# Recognition of a glutathione transferase by a nanobody

The starting design is a 122-residue nanobody that lies across helices and loops of a glutathione transferase from Alphaproteobacteria, using all three CDRs and part of its framework. The structures and binding effects described here come from computation, not from measurement.

Target sequence: MPELEIIGGAASNFVWVCRIACAEKGVPYKLTSVMPHTPEVDAVHPFGKIPAMRHGDVTLGESRAICAYIDRTFDGPPLVPADPVKAVQVEQWVSIINTHIDPTWIRQYVGAGYIFPGTPDKSPNRIAIEAALPKMQQQFPVMDKAVKSGYLVGNSFTLADMDFMPILYYMTKFPESGELLAAHPNLKAYFERHVARKSVQESIPQSAPGTAGQRTEPVNVARAVNA

Starting nanobody: QVQLQESGGGLVQAGGSLRLSCAASGNISNIYIAGWYRQAPGKERELVAGITDDGDTVYADSVKGRFTISRDNAKNTVYLQMNSLKPEDTAVYYCAVTLELDDYYGSYRLYWGQGTQVTVSS

Backbone model:
């Protein structure tokens, strides 16, 4: 039986989504830590982005597709509810997170702001950070309301929550996003509830970035920024 | 190998208008995030306006409603339209752009223009 291979840097939030999904499903996997736009990734993802996946002769890119493959191929708890309405609500939230939340909260704020600031001394890129804040201030209340029940969909931890938790983890690590999270009690409670899950705890990246003052280690997260 | 060409500064009377331009050239693919900073004599450099690749904007409180940032992605150019200028807008204005580097996977670099003087007389 071939081993499931997840390809991409551990600190990428979308690589992390795939790892949470494997843990929730009870699926063993190998993590191959490589950068986007390398030969290993280009062989699988048409735009050279991470995560990518290999399982025997099957190759896939895109975290949502990889998680669908995991859910359909392996036995274990479903990642998406069988109820058709709840299933499409999971799809809706994954789409919202990937197209509206990730570009601002992760790629711009965390990525261009703190991890890849492009400054000679690695100090934060204040224009990237400041330009992200108005949109984050509009989006945090929306997500706060969405998680009021403790879950994005229904009353169980679904792929929608697995998609959101890595992003929220990174929101705890930086000053402006930390203040936003503290000001939104449903999001704070939601994060605290789910970060305690074994699947999340055991998959926390070993080299996750800290605040802007933590420049003493190479930032491998920066090379593995999600696609 | 990447150059920023600023233009449009000068002397103007209070109530007047200026339009600053910042064109990025060289081996680049796209401007990711851009903006304008200014530094008045004896003061710290402050962010004036910023714009993202999808067009979201941010403004300093002191310029809201008077200044408008825009971009032309085809020309890799960023503009700052400055209306209703006041003497306290007098400063050197610096273009700042975050570019994705052609020779680095997932790498960003912040570039600064050399600055253009804006002087608003009372």
């Amino acid at each position: 039986m071939p081993e499931l291979e997840i390809i991409g840097g551990a600190a990428s939030n979308f690589v992390w989504v795939c790892r949470i999904a494997c843990a929730e499903k009870g699926v063993p996997y190998k993590l191959t830590s490589v950068m986007p736009h390398t030969p290993e990734v280009d062989a699988v993802h048409p735009f050279g982005k991470i995560p990518a996946m290999r399982h025997g002769d099957v190759t896939l890119g895109e975290s949502r597709a990889i998680c669908a493959y995991i859910d359909r191929t392996f036995d274990g708890p479903p990642l998406v509810p069988a109820d058709p309405v709840k299933a499409v609500q999971v799809e809706q939230w994954v789409s919202i997170i990937n197209t509206h939340i990730d570009p601002t909260w992760i790629r711009q704020y965390v990525g261009a702001g703190y991890i890849f600031p492009g400054t000679p001394d690695k100090s934060p890129n204040r224009i990237a950070i400041e330009a992200a804040l108005p949109k984050m201030q509009q989006q945090f209340p929306v997500m706060d309301k969405a998680v009021k029940s403790g879950y994005l969909v229904g009353n169980s931890f679904t792929l929608a929550d697995m998609d959101f938790m890595p992003i929220l983890y990174y929101m705890t690590k930086f000053p402006e996003s930390g203040e936003l999270l503290a000001a939104h009690p449903n999001l704070k409670a939601y994060f605290e509830r789910h970060v305690a899950r074994k699947s999340v705890q055991e998959s926390i990246p070993q080299s996750a970035p800290g605040t802007a003052g933590q420049r003493t280690e190479p930032v491998n997260v920066a090379r593995a920024v999600n696609a | 190998q990447v150059q920023l060409q600023e233009s449009g500064g000068g002397l103007v009377q209070a109530g007047g208008s200026l339009r600053l331009s910042c064109a990025a050239s060289g081996n680049i693919s796209n401007i990711y995030i851009a903006g304008w900073y200014r530094q008045a004599p004896g003061k710290e450099r402050e962010l004036v306006a910023g714009i993202t690749d999808d067009g979201d904007t941010v403004y300093a409180d002191s310029v809201k409603g008077r200044f408008t940032i825009s971009r032309d992605n085809a020309k890799n150019t960023v503009y700052l339209q400055m209306n209703s200028l006041k003497p306290e807008d007098t400063a050197v204005y610096y273009c700042a752009v975050t570019l994705e580097l052609d020779d680095y996977y997932g790498s960003y670099r912040l570039y600064w223009g050399q600055g253009t003087q804006v002087t608003v007389s009372s």

Numbering runs sequentially along each chain and follows no antibody scheme. In CDR1, Tyr32 hydrogen-bonds to the backbone of target Gln108 and rests against that residue and Ala112. The binder's Ile33, Tyr37 and Leu47 gather around target Ile127. In CDR2, Asp54 and Asp56 form salt bridges with target Lys135, while Val58 covers target Glu130 and Ala131. CDR3 adds hydrogen bonds to target Asn125 and Gly118 and sets Tyr105 against target His37.

## 1. L110F

With L110F in CDR3, the candidate comes out far ahead of the starting design in the prediction. Leu110 offers only a backbone hydrogen bond with target Gly118. Phenylalanine keeps that bond and lays its ring against Gly118, Thr119 and Asn125, so the gain probably comes from a broad, flat side chain covering more of this loop. The candidate becomes the reference, the design on which the next substitution is made and judged.

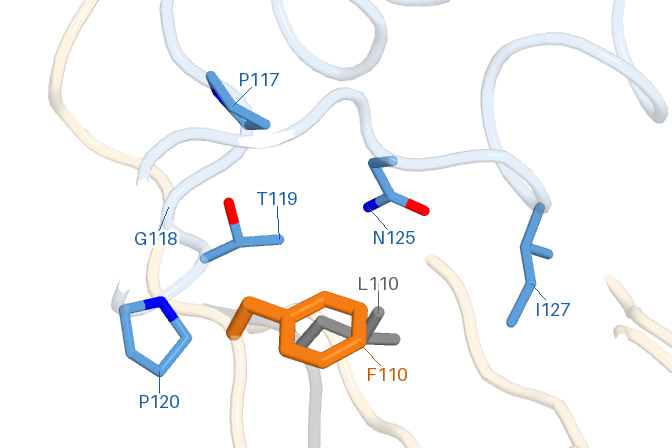
L110F near target Gly118, Thr119 and Asn125, with the old side chain in gray, the new one in orange and target residues in blue. These views use one predicted model apiece and draw its polar contacts as dashes; some don't hold up in repeat predictions, and the text doesn't count them.

## 2. I33Q

The CDR1 substitution I33Q ranks far lower than the reference. Ile33 touches target Gln108, Ile127 and Ala128, whereas the glutamine candidate cannot be placed reliably. A polar amide may be a poor match for this largely nonpolar patch. Isoleucine stays.

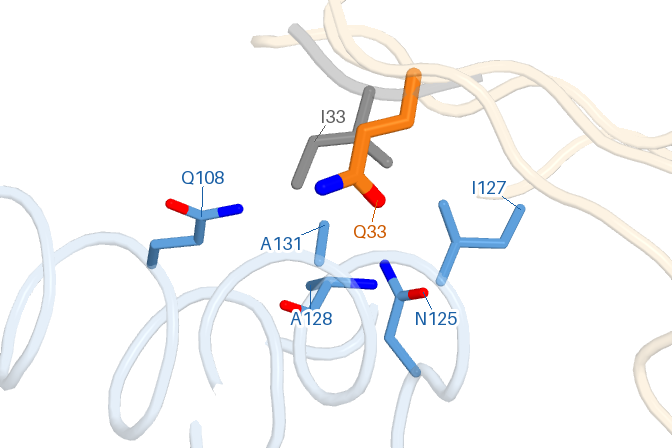
I33Q beside target Gln108, Ile127 and Ala128.

## 3. Y108F

Y108F, in CDR3, ranks higher and joins L110F in the reference. The binder's Tyr108 leans on target Ala112 alone, while phenylalanine also reaches Gly111 and Phe116. Removing the hydroxyl plausibly lets the ring settle more easily on this nonpolar surface.

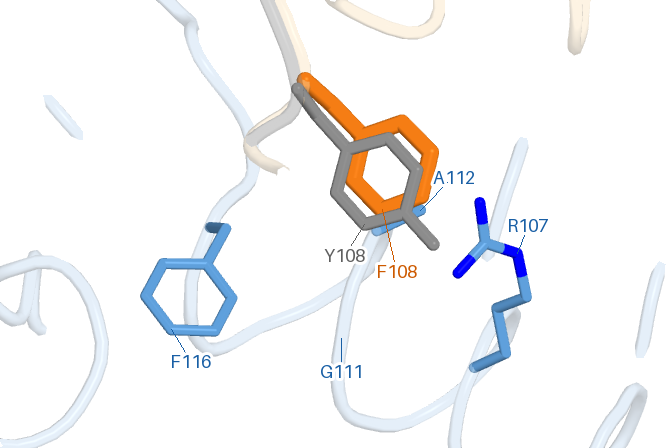
Y108F with target Arg107, Gly111, Ala112 and Phe116.

## 4. Y104G

The candidate carrying Y104G comes out behind in the prediction and is set aside. In CDR3, the ring of Tyr104 lies against target His37, and glycine replaces this contact with a backbone hydrogen bond. Elsewhere, binder Tyr32 regains its packing against target Gln108, and binder Asp54 its salt bridge with Lys135. These gains apparently do not make up for the missing ring or a more flexible loop.

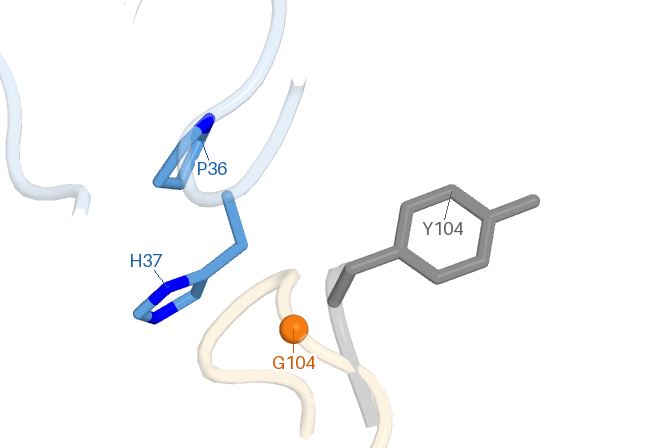
Y104G next to target Pro36 and His37.

## 5. A34P

A34P, in CDR1, ranks far lower, so alanine is retained. Ala34 only grazes target Ile127, and the proline candidate yields no dependable binding geometry. With so little contact to lose, the likelier cause lies within the nanobody, where proline would restrict the backbone and remove an amide hydrogen.

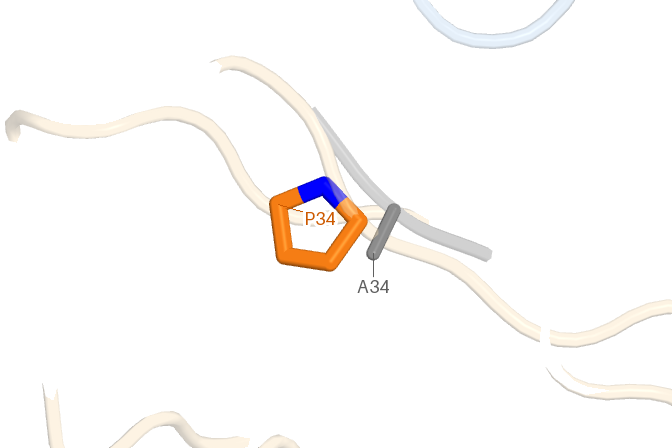
A34P, with no target residue near enough to be drawn.

## 6. I33V

Shortening a CDR1 side chain by I33V puts the candidate ahead in the prediction. Valine gives up isoleucine's contact with target Gln108 but keeps Ile127 and Ala128. Binder Tyr32 now packs against Gln108, and framework Leu47 reaches target Arg126. A smaller residue that is still nonpolar may let its neighbours seat better. The reference now carries I33V+Y108F+L110F.

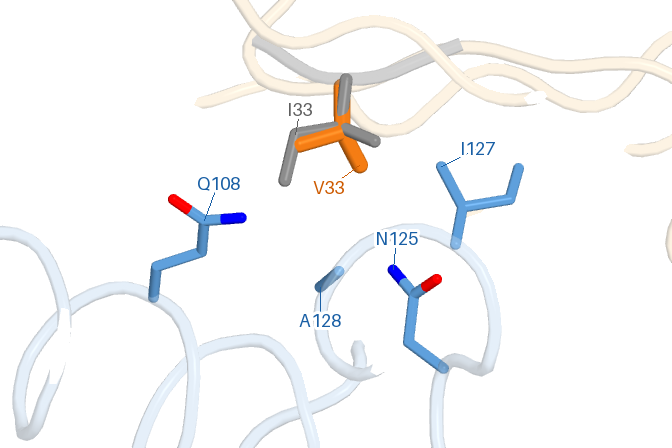
I33V among target Gln108, Asn125, Ile127 and Ala128.

## 7. Y104G

On the updated reference, Y104G ranks about level. Tyr104 here spans target Met35, Pro36 and His37, while glycine again makes a backbone hydrogen bond to His37. Binder Asp102 loses its hold on His37, and Asp103 its packing against target Lys49. In exchange, binder Tyr105 meets Met35 and the Gly106 backbone bonds to target Arg107. This rearrangement may explain why a previously costly substitution is now tolerated. Tyrosine is kept.

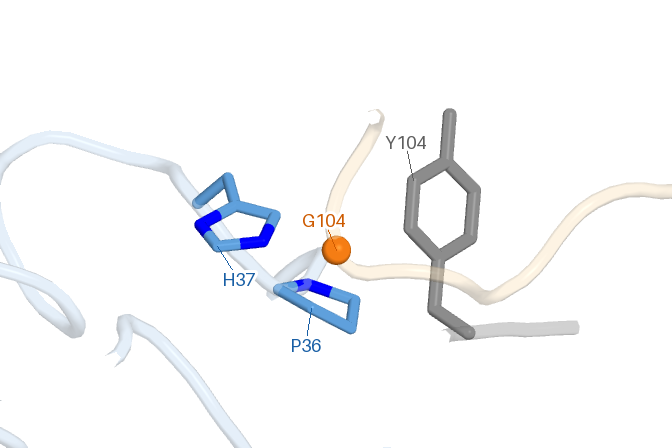
Y104G near target Pro36 and His37, with the old binder superimposed on the new pose.

## 8. V58F

V58F, in CDR2, leaves the ranking essentially unchanged and is not adopted. Valine touches target Glu130 and Ala131, but phenylalanine touches only Glu130. The larger side chain seems to find no extra surface to use on this helix.

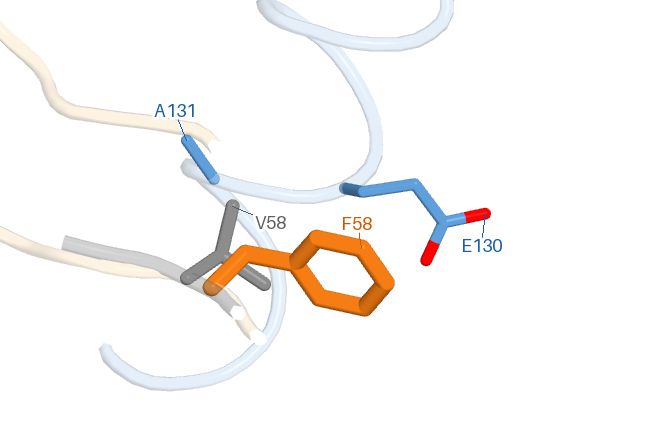
V58F beside target Glu130 and Ala131.

## 9. F110Y

Adding a hydroxyl through F110Y leaves the candidate far behind in the prediction. The ring still meets target Gly118, Thr119 and Asn125, but the backbone hydrogen bond with Gly118 is gone and the nanobody shifts. Binder Leu47, Asp102 and Asp103 each lose a contact, with target Arg126, His37 and Lys49 respectively. The hydroxyl probably cannot be accommodated in the original placement, and Phe110 remains.

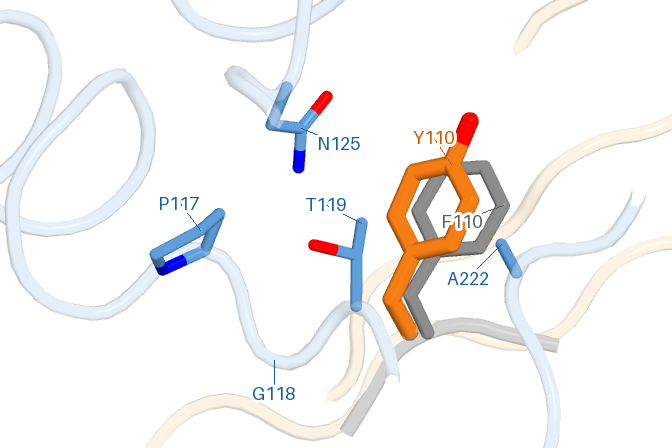
F110Y with target Pro117, Gly118, Thr119 and Asn125.

## 10. D102S

The CDR3 candidate D102S roughly ties with the reference, which stands. Asp102 packs against target His37 and hydrogen-bonds to it, while its backbone bonds to Arg107. Serine only brushes those two residues. The contacts do not explain why this loss costs so little.

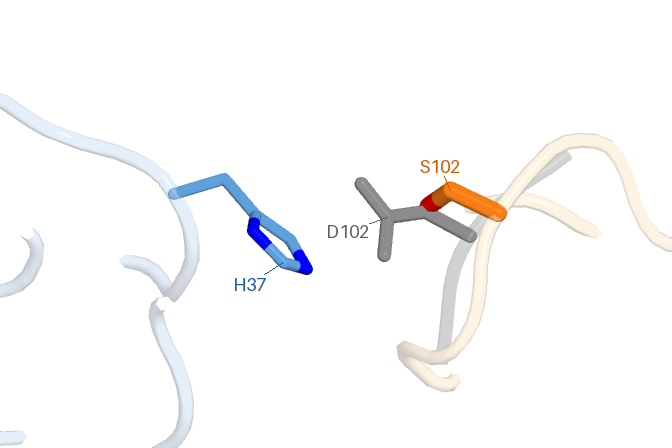
D102S next to target His37.

## 11. F108E

F108E ranks far lower and is discarded. In the reference, Phe108 rests on target Arg107 and Ala112, whereas glutamate makes only glancing contact with Gly118 and Pro120. The nanobody moves, gaining hydrogen bonds from its Arg109 to target Phe116 and Gly118, and its Asp102 now bonds to His37 through the backbone instead. Binder Glu100 loses its salt bridge with Arg107, and Asp103 its packing against Lys49. Even with an arginine nearby, a carboxylate appears unable to replace the ring's nonpolar contact.

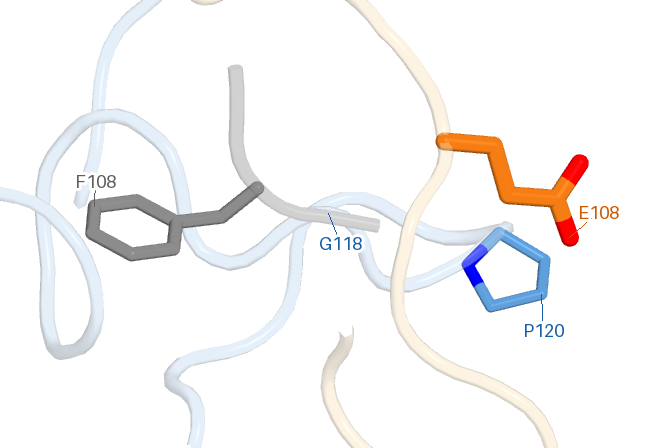
F108E near target Gly118 and Pro120, with the old binder overlaid on the new pose.

## 12. V58T

With V58T, the prediction is about even. Threonine resembles valine in shape, preserves its contacts with target Glu130 and Ala131, and adds a hydrogen bond to the Glu130 backbone. That bond may merely repay the cost of taking the hydroxyl out of water. The reference keeps valine.

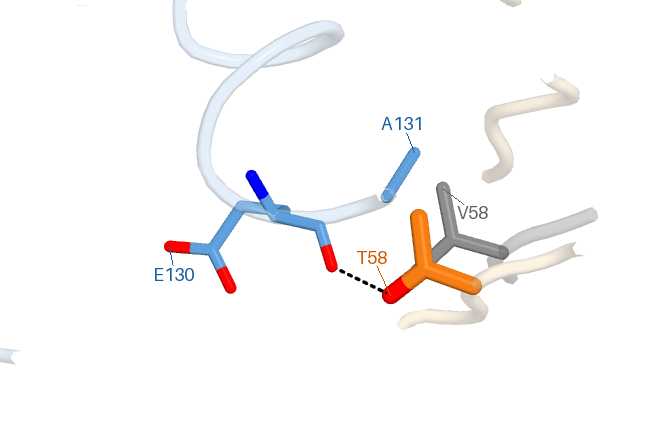
V58T alongside target Glu130 and Ala131.

## 13. F108T

F108T comes out behind in the prediction, so phenylalanine stays. Threonine hydrogen-bonds to the backbone of target Phe116 but gives up the packing against Arg107 and Ala112. Taken with the tyrosine and glutamate results, this suggests that the site prefers a nonpolar ring and tolerates a neutral polar group better than a negative charge.

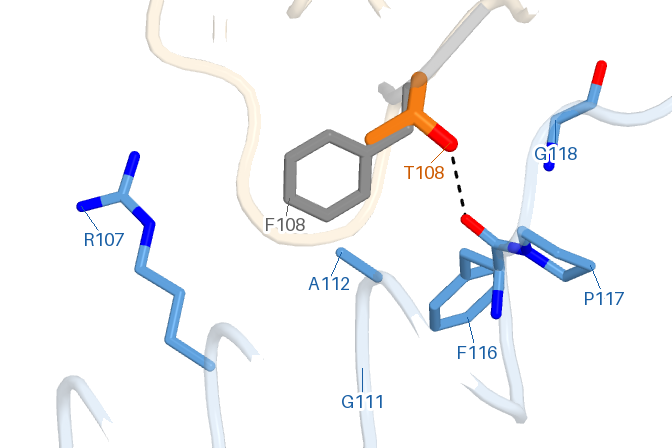
F108T among target Arg107, Ala112 and Phe116.

## 14. V58M

V58M ranks on a par with the reference and is not carried forward. Methionine covers target Glu130 and Ala131 as valine does, while binder Asp102 loses its contacts with target His37. Extra length at position 58 seems to offer little.

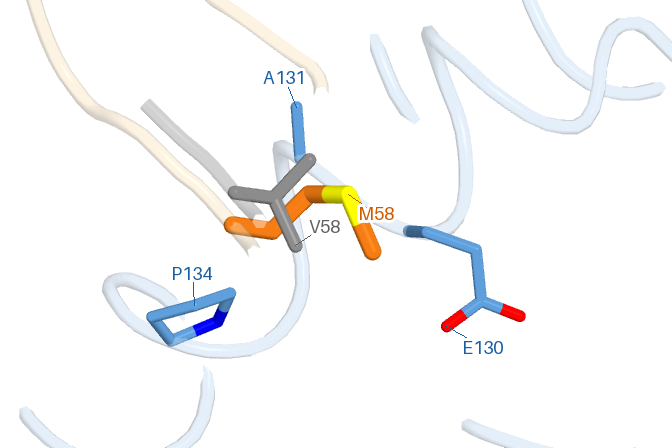
V58M with target Glu130, Ala131 and Pro134.

## 15. Y32W

Enlarging the CDR1 aromatic by Y32W ranks far lower. Tryptophan still lies against target Gln108 and Ala112 and also reaches Ala128, but it lacks tyrosine's hydrogen bond to the Gln108 backbone. Binder Val33 loses Ala128, Asp56 its salt bridge with target Lys135, and Asp102 its hydrogen bond to His37. Both the missing hydroxyl and the added bulk may contribute. Tyr32 is retained.

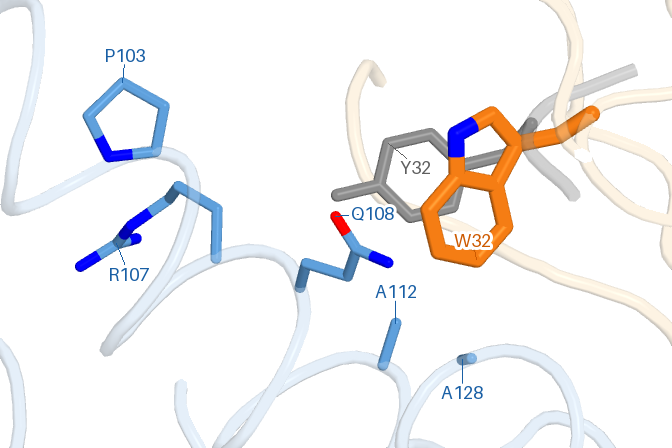
Y32W near target Gln108, Ala112 and Ala128.

## 16. D103Q

D103Q, in CDR3, makes no clear difference to the ranking, and the reference holds. Asp103 forms a salt bridge with target Lys49 and hydrogen bonds with His37 and Arg107, whereas glutamine scarcely reaches His37. Binder Tyr105 gains target Pro36, while Asp102 parts from His37 and Tyr104 from Met35. The lost polar contacts may be worth little because water competes for them.

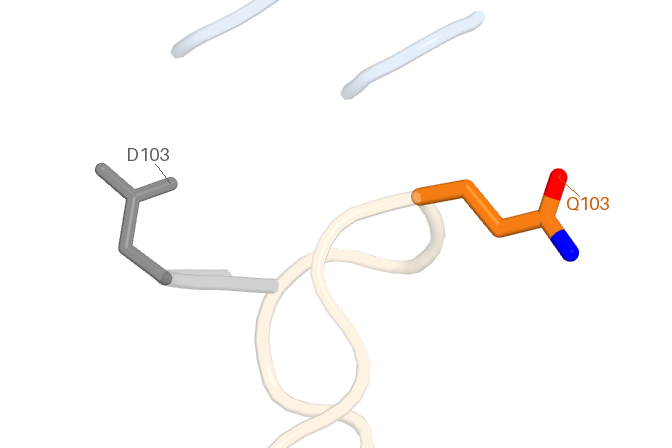
D103Q with the old binder laid over the new pose and no target residue close enough to be drawn.

## The resulting design and what the target asks for

The best design carries I33V+Y108F+L110F. It ranks far higher than the start, and its interface is predicted with confidence.

Final nanobody: QVQLQESGGGLVQAGGSLRLSCAASGNISNIYVAGWYRQAPGKERELVAGITDDGDTVYADSVKGRFTISRDNAKNTVYLQMNSLKPEDTAVYYCAVTLELDDYYGSFRFYWGQGTQVTVSS

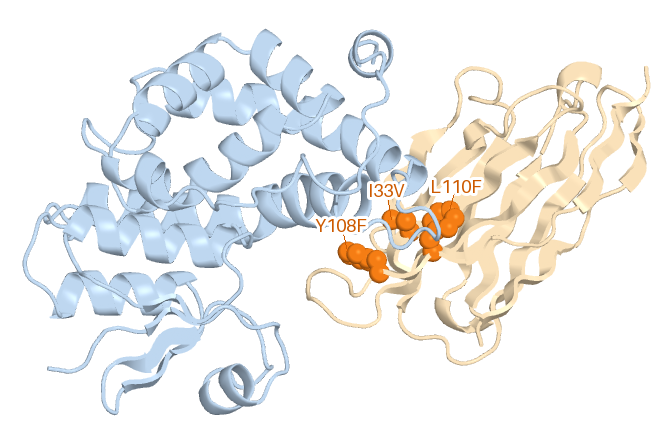
The whole final complex, with the target in pale blue, the binder in pale orange and the side chains that differ from the start as orange spheres.

The predictions favor phenylalanine at two CDR3 positions: 110, against target Gly118, Thr119 and Asn125 with its backbone hydrogen bond intact, and 108, against target Arg107 and Ala112. In CDR1 they favor tyrosine at 32, bonded to the backbone of target Gln108, and a small nonpolar side chain such as valine at 33, beside target Ile127 and Ala128.

Binder position 58 accepts varied side chains without gain, and Asp102 and Asp103 each tolerate a neutral replacement. Tyrosine is the safer choice at 104, where the cost of glycine depends on the surrounding sequence. The predictions argue against a ring hydroxyl at 110, polar or acidic residues at 108, glutamine at 33, tryptophan at 32 and proline at 34. Overall, they favor closely fitted nonpolar contacts that preserve the hydrogen bonds to the target's backbone at Gln108 and Gly118.